# Fitting a nanobody to a mixed surface on a haloarchaeal ATPase

This site on an AAA family ATPase from Halobacteria poses an awkward chemical problem. Small nonpolar side chains and exposed backbone sit among arginines and aspartates, so a binder must cover shallow, greasy patches while accommodating charges of both signs.

Target sequence: MTERVTHETVQSGRGSVVRAGGTRRLAVQVPADSAASLPVGDVVRVVLDGSEHHASVAATADDTPVVRGAYATPRLARQPNGADNELAAWLADAGLEAGRSVHVDVVAAGFKYGLRAPGETATYESTGTPDEGLADIAASLGDGDGK

Starting nanobody: DVQLVESGGGLVQAGGSLRLSCAASGFTISDYYMYWGRQAPGKGREWVSGIYRKTGNTAYASSVKGRFTISRDNAKNTLYLQMNNLKPEDTALYYCVKVDLRADSDGYYVLATPYWGQGTQVTVSS

Folding the sequences together gives this model.
């Protein structure tokens, strides 16, 4: 059974909204030494405003993890092909411009994270305990880097 | 030629320990983000633990934190995973991954092509 947890009961790190290259595109950087450590080179689940999405974890030249977009499937997270970027939409809706902070809630390290605007609360569906692997079989078929 | 050769797997009783090795050739492991992944029968791939190239900072999946320790020996060009207090749910094919990054037009480094080994089987009996 899926249980729910609040942002207060999970570890949280701090992310920074940055502008990509001089473009208008925004991304969220999460320092490598933060509590929210992200798996560079993999796809994670990202919860935005109560909805689950998938995000590929990239890095800056100095090894800082960065999330540039959020998409409906792991395949789209790796190759968006013009799909709607739900991270961009969420940042716009929240009024988060470059220089602002976001909370990065660690729902399940290496697997699922929540993003929250400053001052907002969140409740997440737990992915179950780490020893309940069966529920995610379908979601993992297109996940990861071994296509 | 890039190669990743995993070893150290085997059959172990619950509560036991194993140390996995990933011998790398054709590149210097400290120049890349490296990680261990695993795949249990009938399940998707799970990221287990990674080590950052510049800082050497380590990160762990919630399911293994406190029990597993990733490390690298740059002189031997080898990545390790020390696995303690093993549980039956740790049964999986374990593989190491070299994260190959390419700069995109935004100046961020994205995964270009992952490279992973064939893996080493870990089986934990109750």
């Amino acid at each position: 059974m899926t249980e729910r947890v609040t942002h207060e009961t999970v570890q949280s790190g701090r992310g920074s909204v940055v502008r990509a290259g001089g473009t208008r595109r925004l991304a969220v950087q999460v320092p490598a030494d933060s509590a929210a450590s992200l798996p560079v080179g993999d796809v994670v689940r990202v919860v935005l405003d109560g909805s689950e999405h998938h995000a590929s974890v990239a890095a800056t030249a100095d090894d800082t993890p960065v999330v540039r977009g959020a998409y409906a499937t792991p395949r789209l997270a790796r190759q968006p092909n013009g799909a709607d970027n739900e991270l961009a939409a969420w940042l716009a809706d929240a009024g988060l411009e470059a220089g602002r902070s976001v909370h990065v809630d660690v729902v399940a390290a290496g697997f699922k994270y929540g993003l929250r605007a400053p001052g907002e609360t969140a409740t997440y569906e737990s992915t179950g305990t780490p020893d309940e692997g069966l529920a995610d079989i379908a979601a993992s078929l297109g996940d990861g880097d071994g296509k | 030629d890039v190669q990743l050769v995993e070893s150290g797997g085997g059959l172990v009783q619950a509560g036991g320990s194993l140390r996995l090795s990933c011998a790398a050739s054709g590149f210097t492991i400290s120049d890349y983000y490296m990680y261990w992944g695993r795949q249990a029968p009938g399940k998707g791939r799970e990221w287990v633990s990674g080590i950052y190239r510049k800082t050497g900072n380590t990160a762990y999946a919630s399911s293994v934190k406190g029990r597993f320790t990733i490390s690298r020996d740059n002189a031997k060009n080898t990545l390790y995973l020390q696995m303690n207090n093993l549980k039956p749910e740790d049964t999986a094919l374990y593989y190491c991954v070299k994260v190959d990054l390419r700069a995109d037009s935004d100046g961020y480094y994205v995964l270009a092509t992952p490279y992973w080994g064939q893996g080493t089987q870990v089986t934990v009996s109750s």

Structures and binding outcomes here all came from computer prediction, and nothing was measured. Numbering runs sequentially along each chain, without an antibody scheme. Every mutation was made in the nanobody, and each variant was built on and compared with the best design so far.

## Around the target's Val40 and Asp63

Think of p.Tyr35Gly/p.Asn57Lys/p.Val99Ile as a large predicted downgrade to binding. No reliable pose emerged. The three original side chains had made only marginal contact with the target, so lost contacts did not explain it. Glycine may have left a cavity within the nanobody.

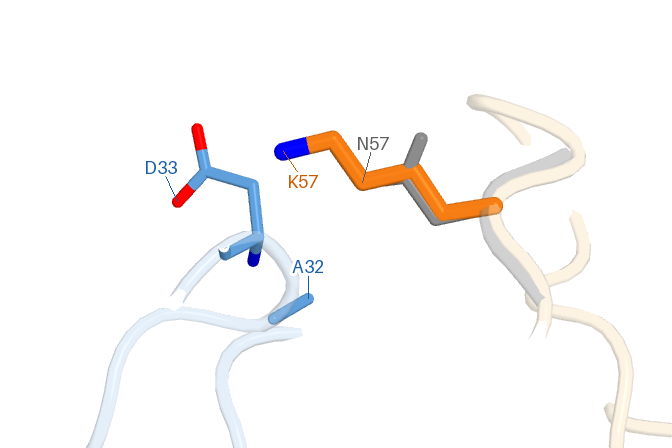
The p.Asn57Lys mutation on the earlier pose near Ala32 and Asp33, with the old side chain gray, the new one orange and target residues blue. Here and below, any dashes link polar atoms that lie close in one sampled model; the text goes by what most predictions agree on, which may be fewer bonds.

The variant p.Tyr35Leu/p.Asp104Ile/p.Tyr108Ser was computed to be highly unfavorable for binding, with no convincing placement. In the third binding loop, CDR3, Asp104 had formed a salt bridge with target Arg68, while Tyr108 lay against target Ala20, Ala27, Thr60, Val66 and Arg68. Isoleucine carries no charge, and serine could hardly cover that patch.

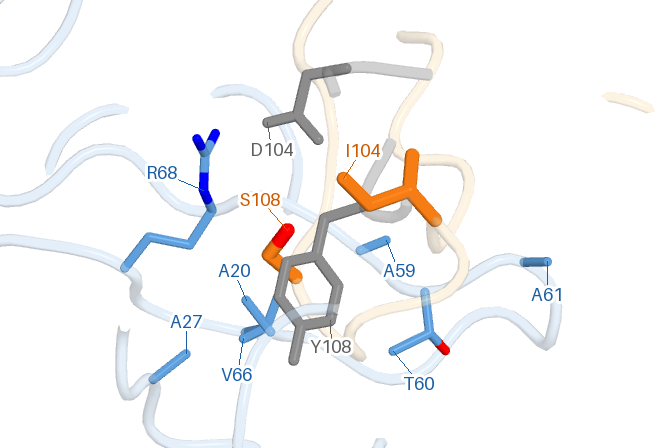
The p.Tyr108Ser and p.Asp104Ile mutations on the earlier pose, near target Ala20, Val66 and Arg68.

As a variant of the starting design, p.Tyr33Phe/p.Lys54Arg/p.Thr113Ser was a stronger predicted binder, and it became the best design so far. In CDR1, Phe33 kept the tyrosine's contact with target Val40 and added Asp63. In CDR2, Arg54 traded lysine's contacts with target Ala61 and Asp62 for a salt bridge to Asp63. Ser113 made no steady contact, but the unchanged Tyr35 now touched target Pro39 and hydrogen-bonded to the Val40 backbone. No single mutation could be credited.

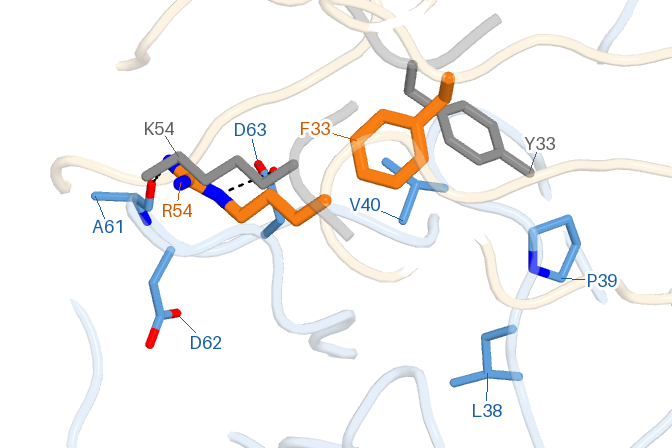
The p.Lys54Arg and p.Tyr33Phe mutations beside target Val40, Ala61, Asp62 and Asp63.

Think of p.Phe33His/p.Thr55Ser/p.Val110Ile as a downgrade to modelled binding. His33 still met target Val40 and Asp63, Ser55 lost a faint touch on target Ala32, and Ile110 stayed peripheral. The contacts said little, though a polar ring may suit valine less well.

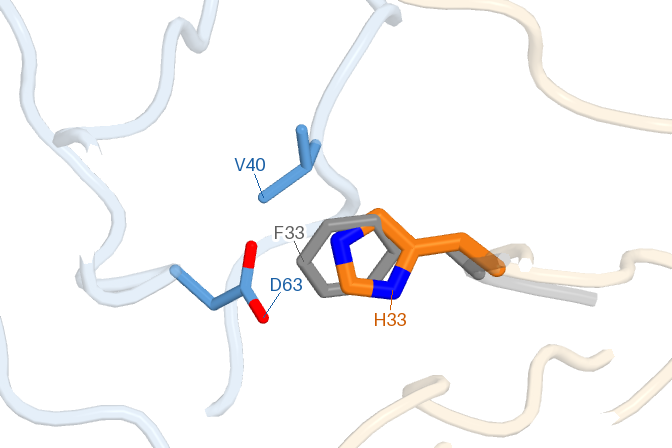
The p.Phe33His mutation beside target Val40 and Asp63.

## CDR2 and the target's arginine pair

The combination p.Tyr52Phe/p.Asp106Ser/p.Tyr108Gly was strongly unfavorable for predicted binding and left the pose unresolved. It removed Tyr52's hydroxyl, which had bonded to the target's Leu38 backbone, along with Tyr108's ring and the charge through which Asp106 had bridged target Arg25 and Arg68.

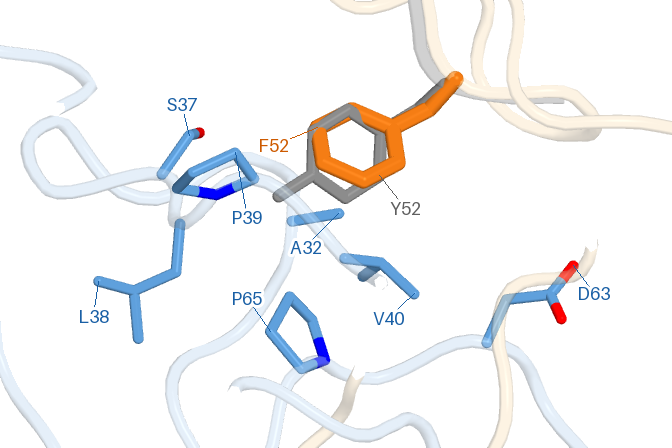
The p.Tyr52Phe mutation on the earlier pose, near target Ala32, Leu38 and Pro65.

Against the best design so far, p.Arg54Lys/p.Asp106Tyr/p.Tyr109Trp was a far weaker predicted binder, with no dependable pose. Lysine had been tolerated in the starting design, so suspicion fell on CDR3. Tyr106 offered the target's arginines no countercharge, and tryptophan added bulk where Tyr109 had fitted along target Ala59 to Ala61.

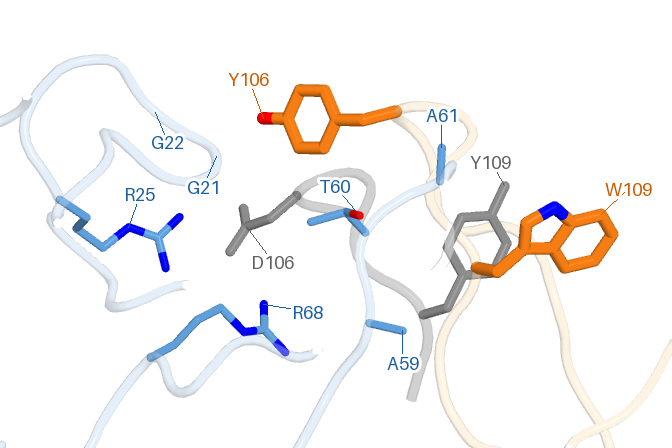
The p.Asp106Tyr and p.Tyr109Trp mutations on the earlier pose, near target Arg25, Ala59 and Arg68.

Think of p.Tyr52Phe/p.Val99Thr/p.Pro114Arg as a step down in predicted binding. Phe52 lost the bond to target Leu38, while Thr99 remained marginal. Arg114 reached the target's Gly41 backbone and formed a salt bridge with Asp42, but also approached the like-charged Arg78. The pose shifted, costing Tyr35 its contacts. Since Phe52 allowed a pose here, the earlier collapse with it probably owed more to the accompanying CDR3 mutations.

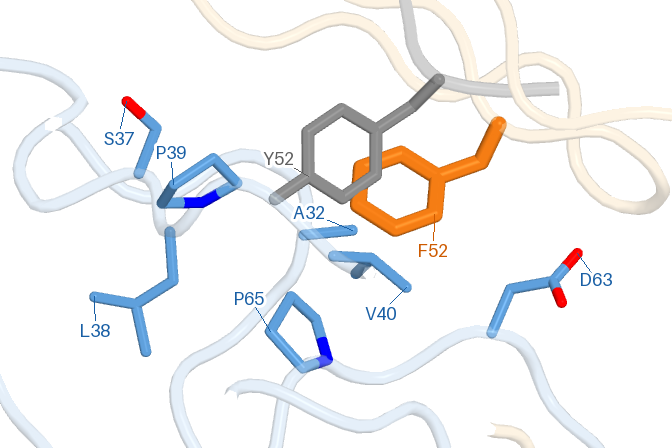
The p.Tyr52Phe mutation among target Ala32, Val40, Asp63 and Pro65.

The variant p.Tyr35Arg/p.Arg54Met/p.Asp106Glu was roughly neutral for computed binding and was not carried forward. Glu106 preserved both bridges to target Arg25 and Arg68, suggesting that charge mattered more than length. Met54 touched target Asp63 without a salt bridge. Arg35 lost target Pro39, kept the Val40 backbone bond and gained a bridge to Asp42, so gains and losses may have cancelled.

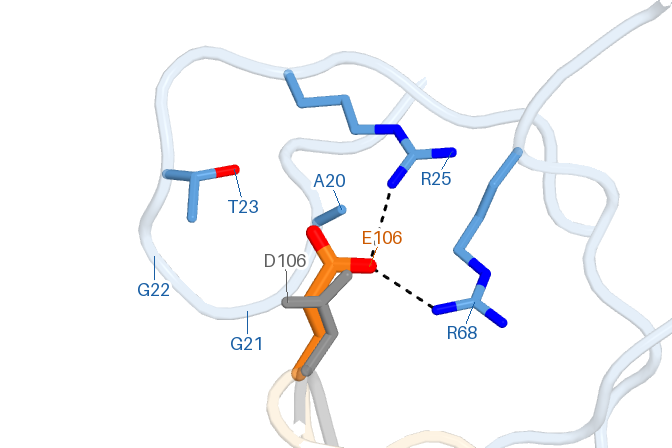
The p.Asp106Glu mutation beside target Arg25 and Arg68.

## The Val40 patch and the Ala59 strand

Relative to the best design so far, p.Phe33Tyr/p.Ala59Pro/p.Val99Ile was expected to bind more weakly. Restoring Tyr33 gave up the contact with target Asp63, while the nanobody's Pro59 and Ile99 only grazed the surface. Framework Ser62 also lost a hydrogen bond to the target's Ala109 backbone. New contacts with target Leu134 and Leu141 apparently did not compensate.

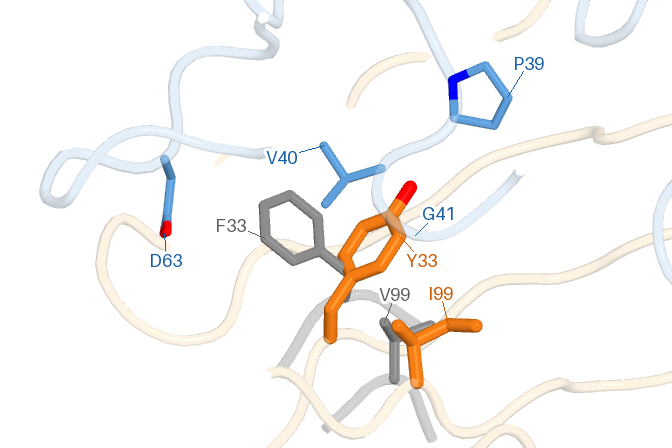
The p.Phe33Tyr and p.Val99Ile mutations near target Val40, Gly41 and Asp63.

Think of p.Phe33Glu/p.Arg54Leu/p.Asp106His as a severe downgrade to predicted binding, with no credible pose. Glu33 put an acid where a ring had met target Val40 and Asp63, inviting repulsion from the latter. Leu54 and His106 also gave up the charges behind the salt bridges to target Asp63, Arg25 and Arg68.

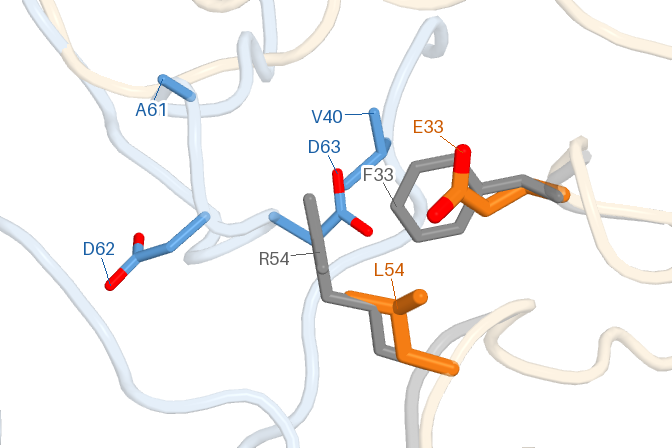
The p.Arg54Leu and p.Phe33Glu mutations on the earlier pose, near target Val40 and Asp63.

The set p.Arg53Gly/p.Tyr109Phe/p.Leu111Ile was predicted to be very unfavorable for binding and could not be placed reliably. Glycine erased Arg53's salt bridge with target Asp63 and probably loosened CDR2. The subtler mutations affected Tyr109, whose backbone had paired with target Ala59, and Leu111, which had rested on target Gly41.

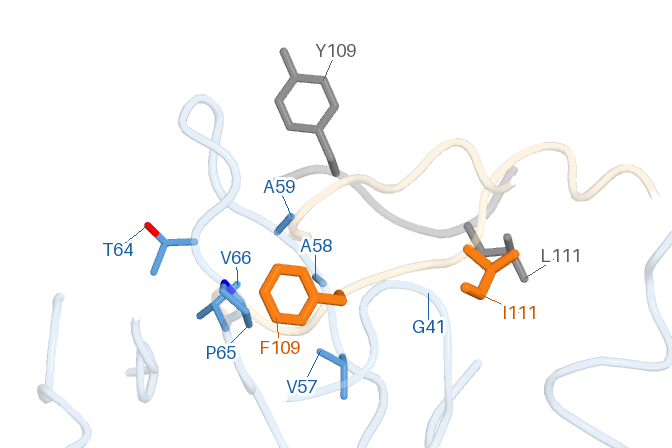
The p.Tyr109Phe and p.Leu111Ile mutations on the earlier pose, near target Gly41 and Ala59.

As a variant of the best design so far, p.Thr55Ser/p.Val99Leu/p.Asp100Asn was a stronger binder in the model, and it took over as the base. The contacts did not explain why. Leu99 merely brushed target Val40, and Ser55 and Asn100 had no steady partners. Arg54 even lost target Asp63, and Tyr52 its bond to target Leu38. The mutations may have helped the loops settle.

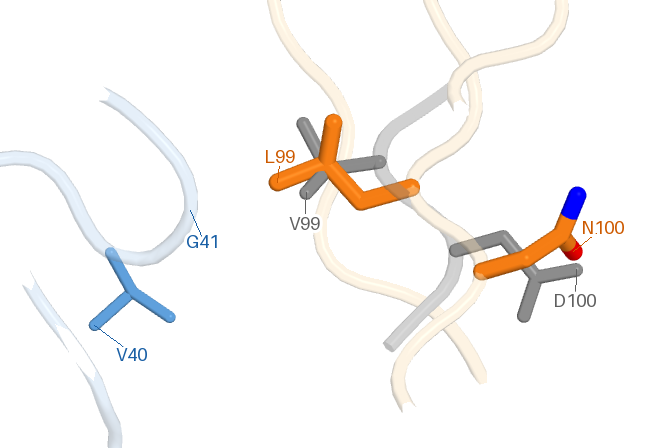
The p.Val99Leu and p.Asp100Asn mutations near target Val40 and Gly41.

## CDR3 and its neighbors around the target's Arg68

Think of p.Tyr35Leu/p.Asn57Phe/p.Tyr108His as a steep drop in expected binding. The pose became uncertain. Leucine could not supply Tyr35's hydrogen bond to target Val40, and Phe57 added bulk near target Asp33. His108 retained a ring, but a smaller, more polar one for the patch around target Ala20 and Val66.

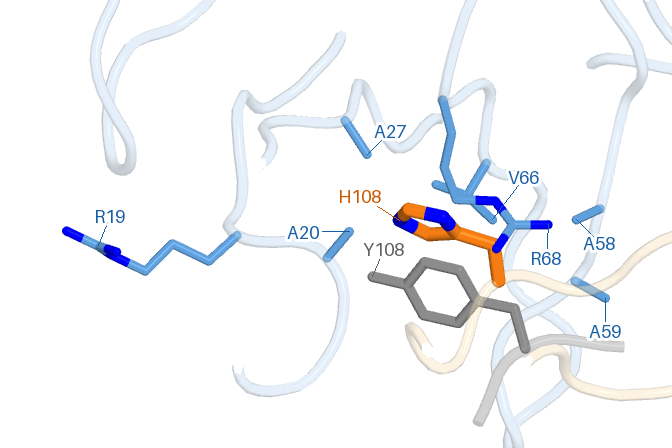
The p.Tyr108His mutation on the earlier pose, near target Ala20, Val66 and Arg68.

The variant p.Arg54Lys/p.Tyr108Asp/p.Tyr109His was deeply unfavorable for modelled binding and yielded no trustworthy pose. Arg54 no longer had a steady partner, making the tyrosines the likelier cause. Aspartate might attract target Arg68, but could not replace Tyr108's broad packing, and His109 altered the ring resting on target Ala61.

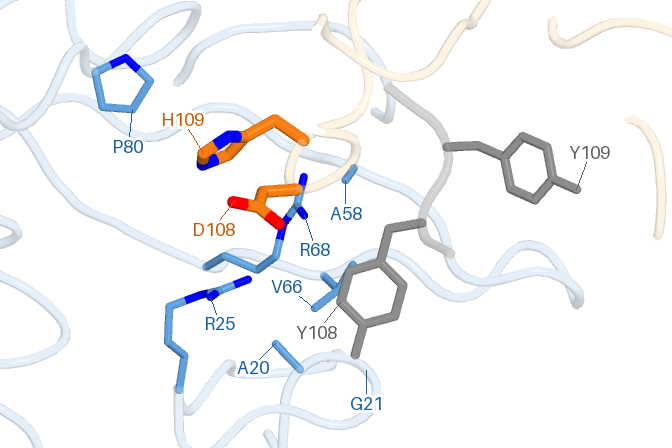
The p.Tyr108Asp and p.Tyr109His mutations on the earlier pose, near target Ala20, Val66 and Arg68.

Beside the best design so far, p.Asp106Gln/p.Tyr108Met/p.Tyr109Phe was a much weaker predicted binder, without a settled pose. Glutamine resembles the tolerated glutamate but lacks its charge for target Arg25 and Arg68. Met108 offered a greasy chain without a flat face, and Phe109 dropped a hydroxyl.

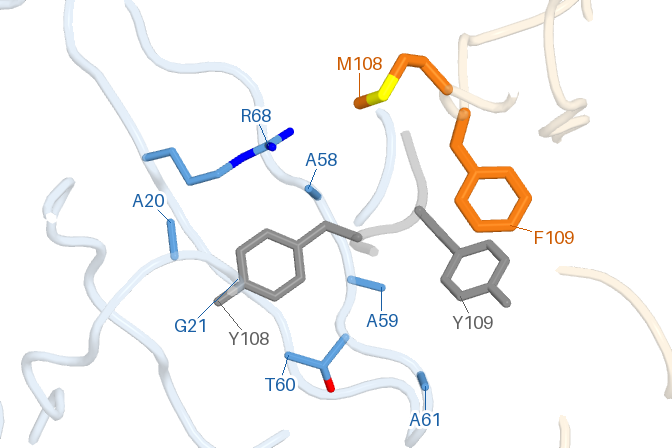
The p.Asp106Gln and p.Tyr108Met-adjacent p.Tyr109Phe region, showing p.Tyr108Met and p.Tyr109Phe on the earlier pose near target Ala20, Ala61 and Arg68.

Think of p.Phe33Tyr/p.Leu99Val/p.Val110Thr as a major downgrade to computed binding. No clear pose remained, although Tyr33 and Val99, near target Val40, had both been in the starting design. Val110 had only skimmed target Ala58 and Arg68, so contacts explained little. Polar threonine may have unsettled CDR3.

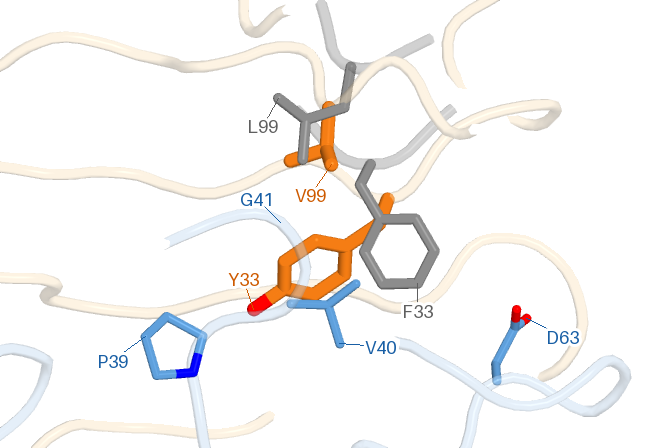
The p.Phe33Tyr and p.Leu99Val mutations near target Val40 and Asp63.

The combination p.Leu101His/p.Asp104Glu/p.Tyr108Arg was sharply unfavorable for predicted binding, leaving the placement in doubt. Leu101 had made only glancing contact with target Val40, and Glu104 kept its charge. Arg108 was the likeliest culprit, since it replaced a well-packed ring with a positive charge beside target Arg68.

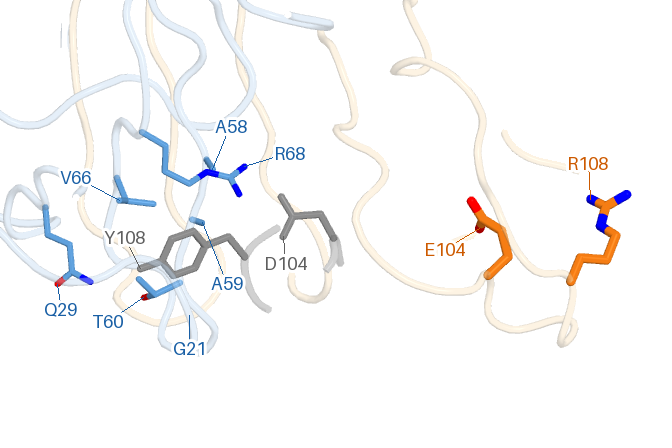
The p.Tyr108Arg and p.Asp104Glu mutations on the earlier pose, near target Val66 and Arg68.

Compared with the best design so far, p.Arg54Tyr/p.Asn57Arg/p.Asp106Gln was predicted to bind far more weakly and found no firm pose. Arg54 and Asn57 had made little contact, which pointed to the lost salt bridges between Asp106 and target Arg25 and Arg68, although the bulkier CDR2 residues could also have interfered.

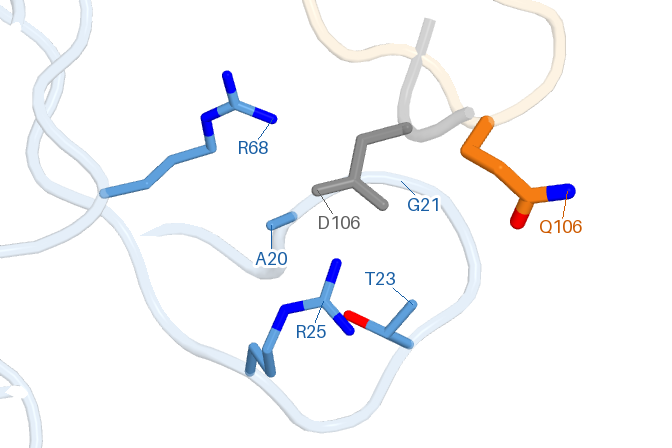
The p.Asp106Gln mutation on the earlier pose, near target Arg25 and Arg68.

## What this target wants from a binder

The best design overall carried p.Tyr33Phe/p.Lys54Arg/p.Thr55Ser/p.Val99Leu/p.Asp100Asn/p.Thr113Ser. Its predicted binding was far better than the start's, though the modelled interface was only moderately certain.

Final nanobody: DVQLVESGGGLVQAGGSLRLSCAASGFTISDYFMYWGRQAPGKGREWVSGIYRRSGNTAYASSVKGRFTISRDNAKNTLYLQMNNLKPEDTALYYCVKLNLRADSDGYYVLASPYWGQGTQVTVSS

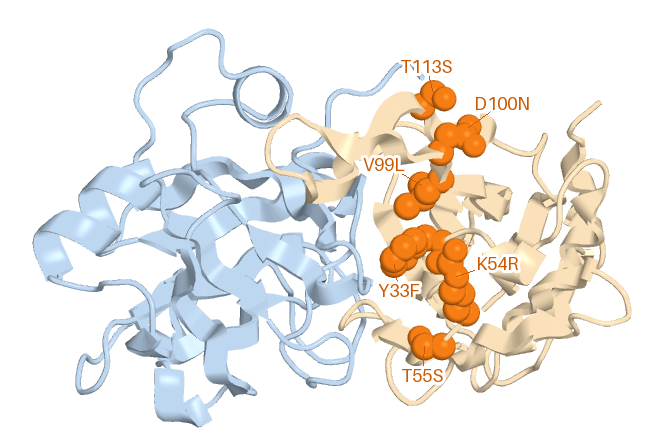
The final complex, with the target pale blue, the nanobody pale orange and side chains that differ from the start as orange spheres.

The predictions favored an acidic, aromatic CDR3. Nanobody Asp104 and Asp106 met the target's Arg68, with Asp106 also reaching Arg25, and glutamate appeared acceptable at 106. Tyr108 covered target Ala20, Thr60, Val66 and Arg68, Tyr109 paired its backbone with target Ala59, and Leu111 rested on target Gly41.

Elsewhere, they favored nonpolar Phe33 against target Val40, a hydrogen-bond donor at nanobody position 35 for that residue's backbone, Tyr52 against target Ala32 and Pro65, and positive Arg53 opposite target Asp63. In the framework, Trp47 lay on target Pro39 and Gly110, while Ser62 bonded to the target's Ala109 backbone.

The predictions argued against removing the negative charge at nanobody position 106, replacing Tyr108 or Tyr109, or making position 33 more polar. Because mutations always came in threes, these are patterns across variants, and no individual effect was isolated.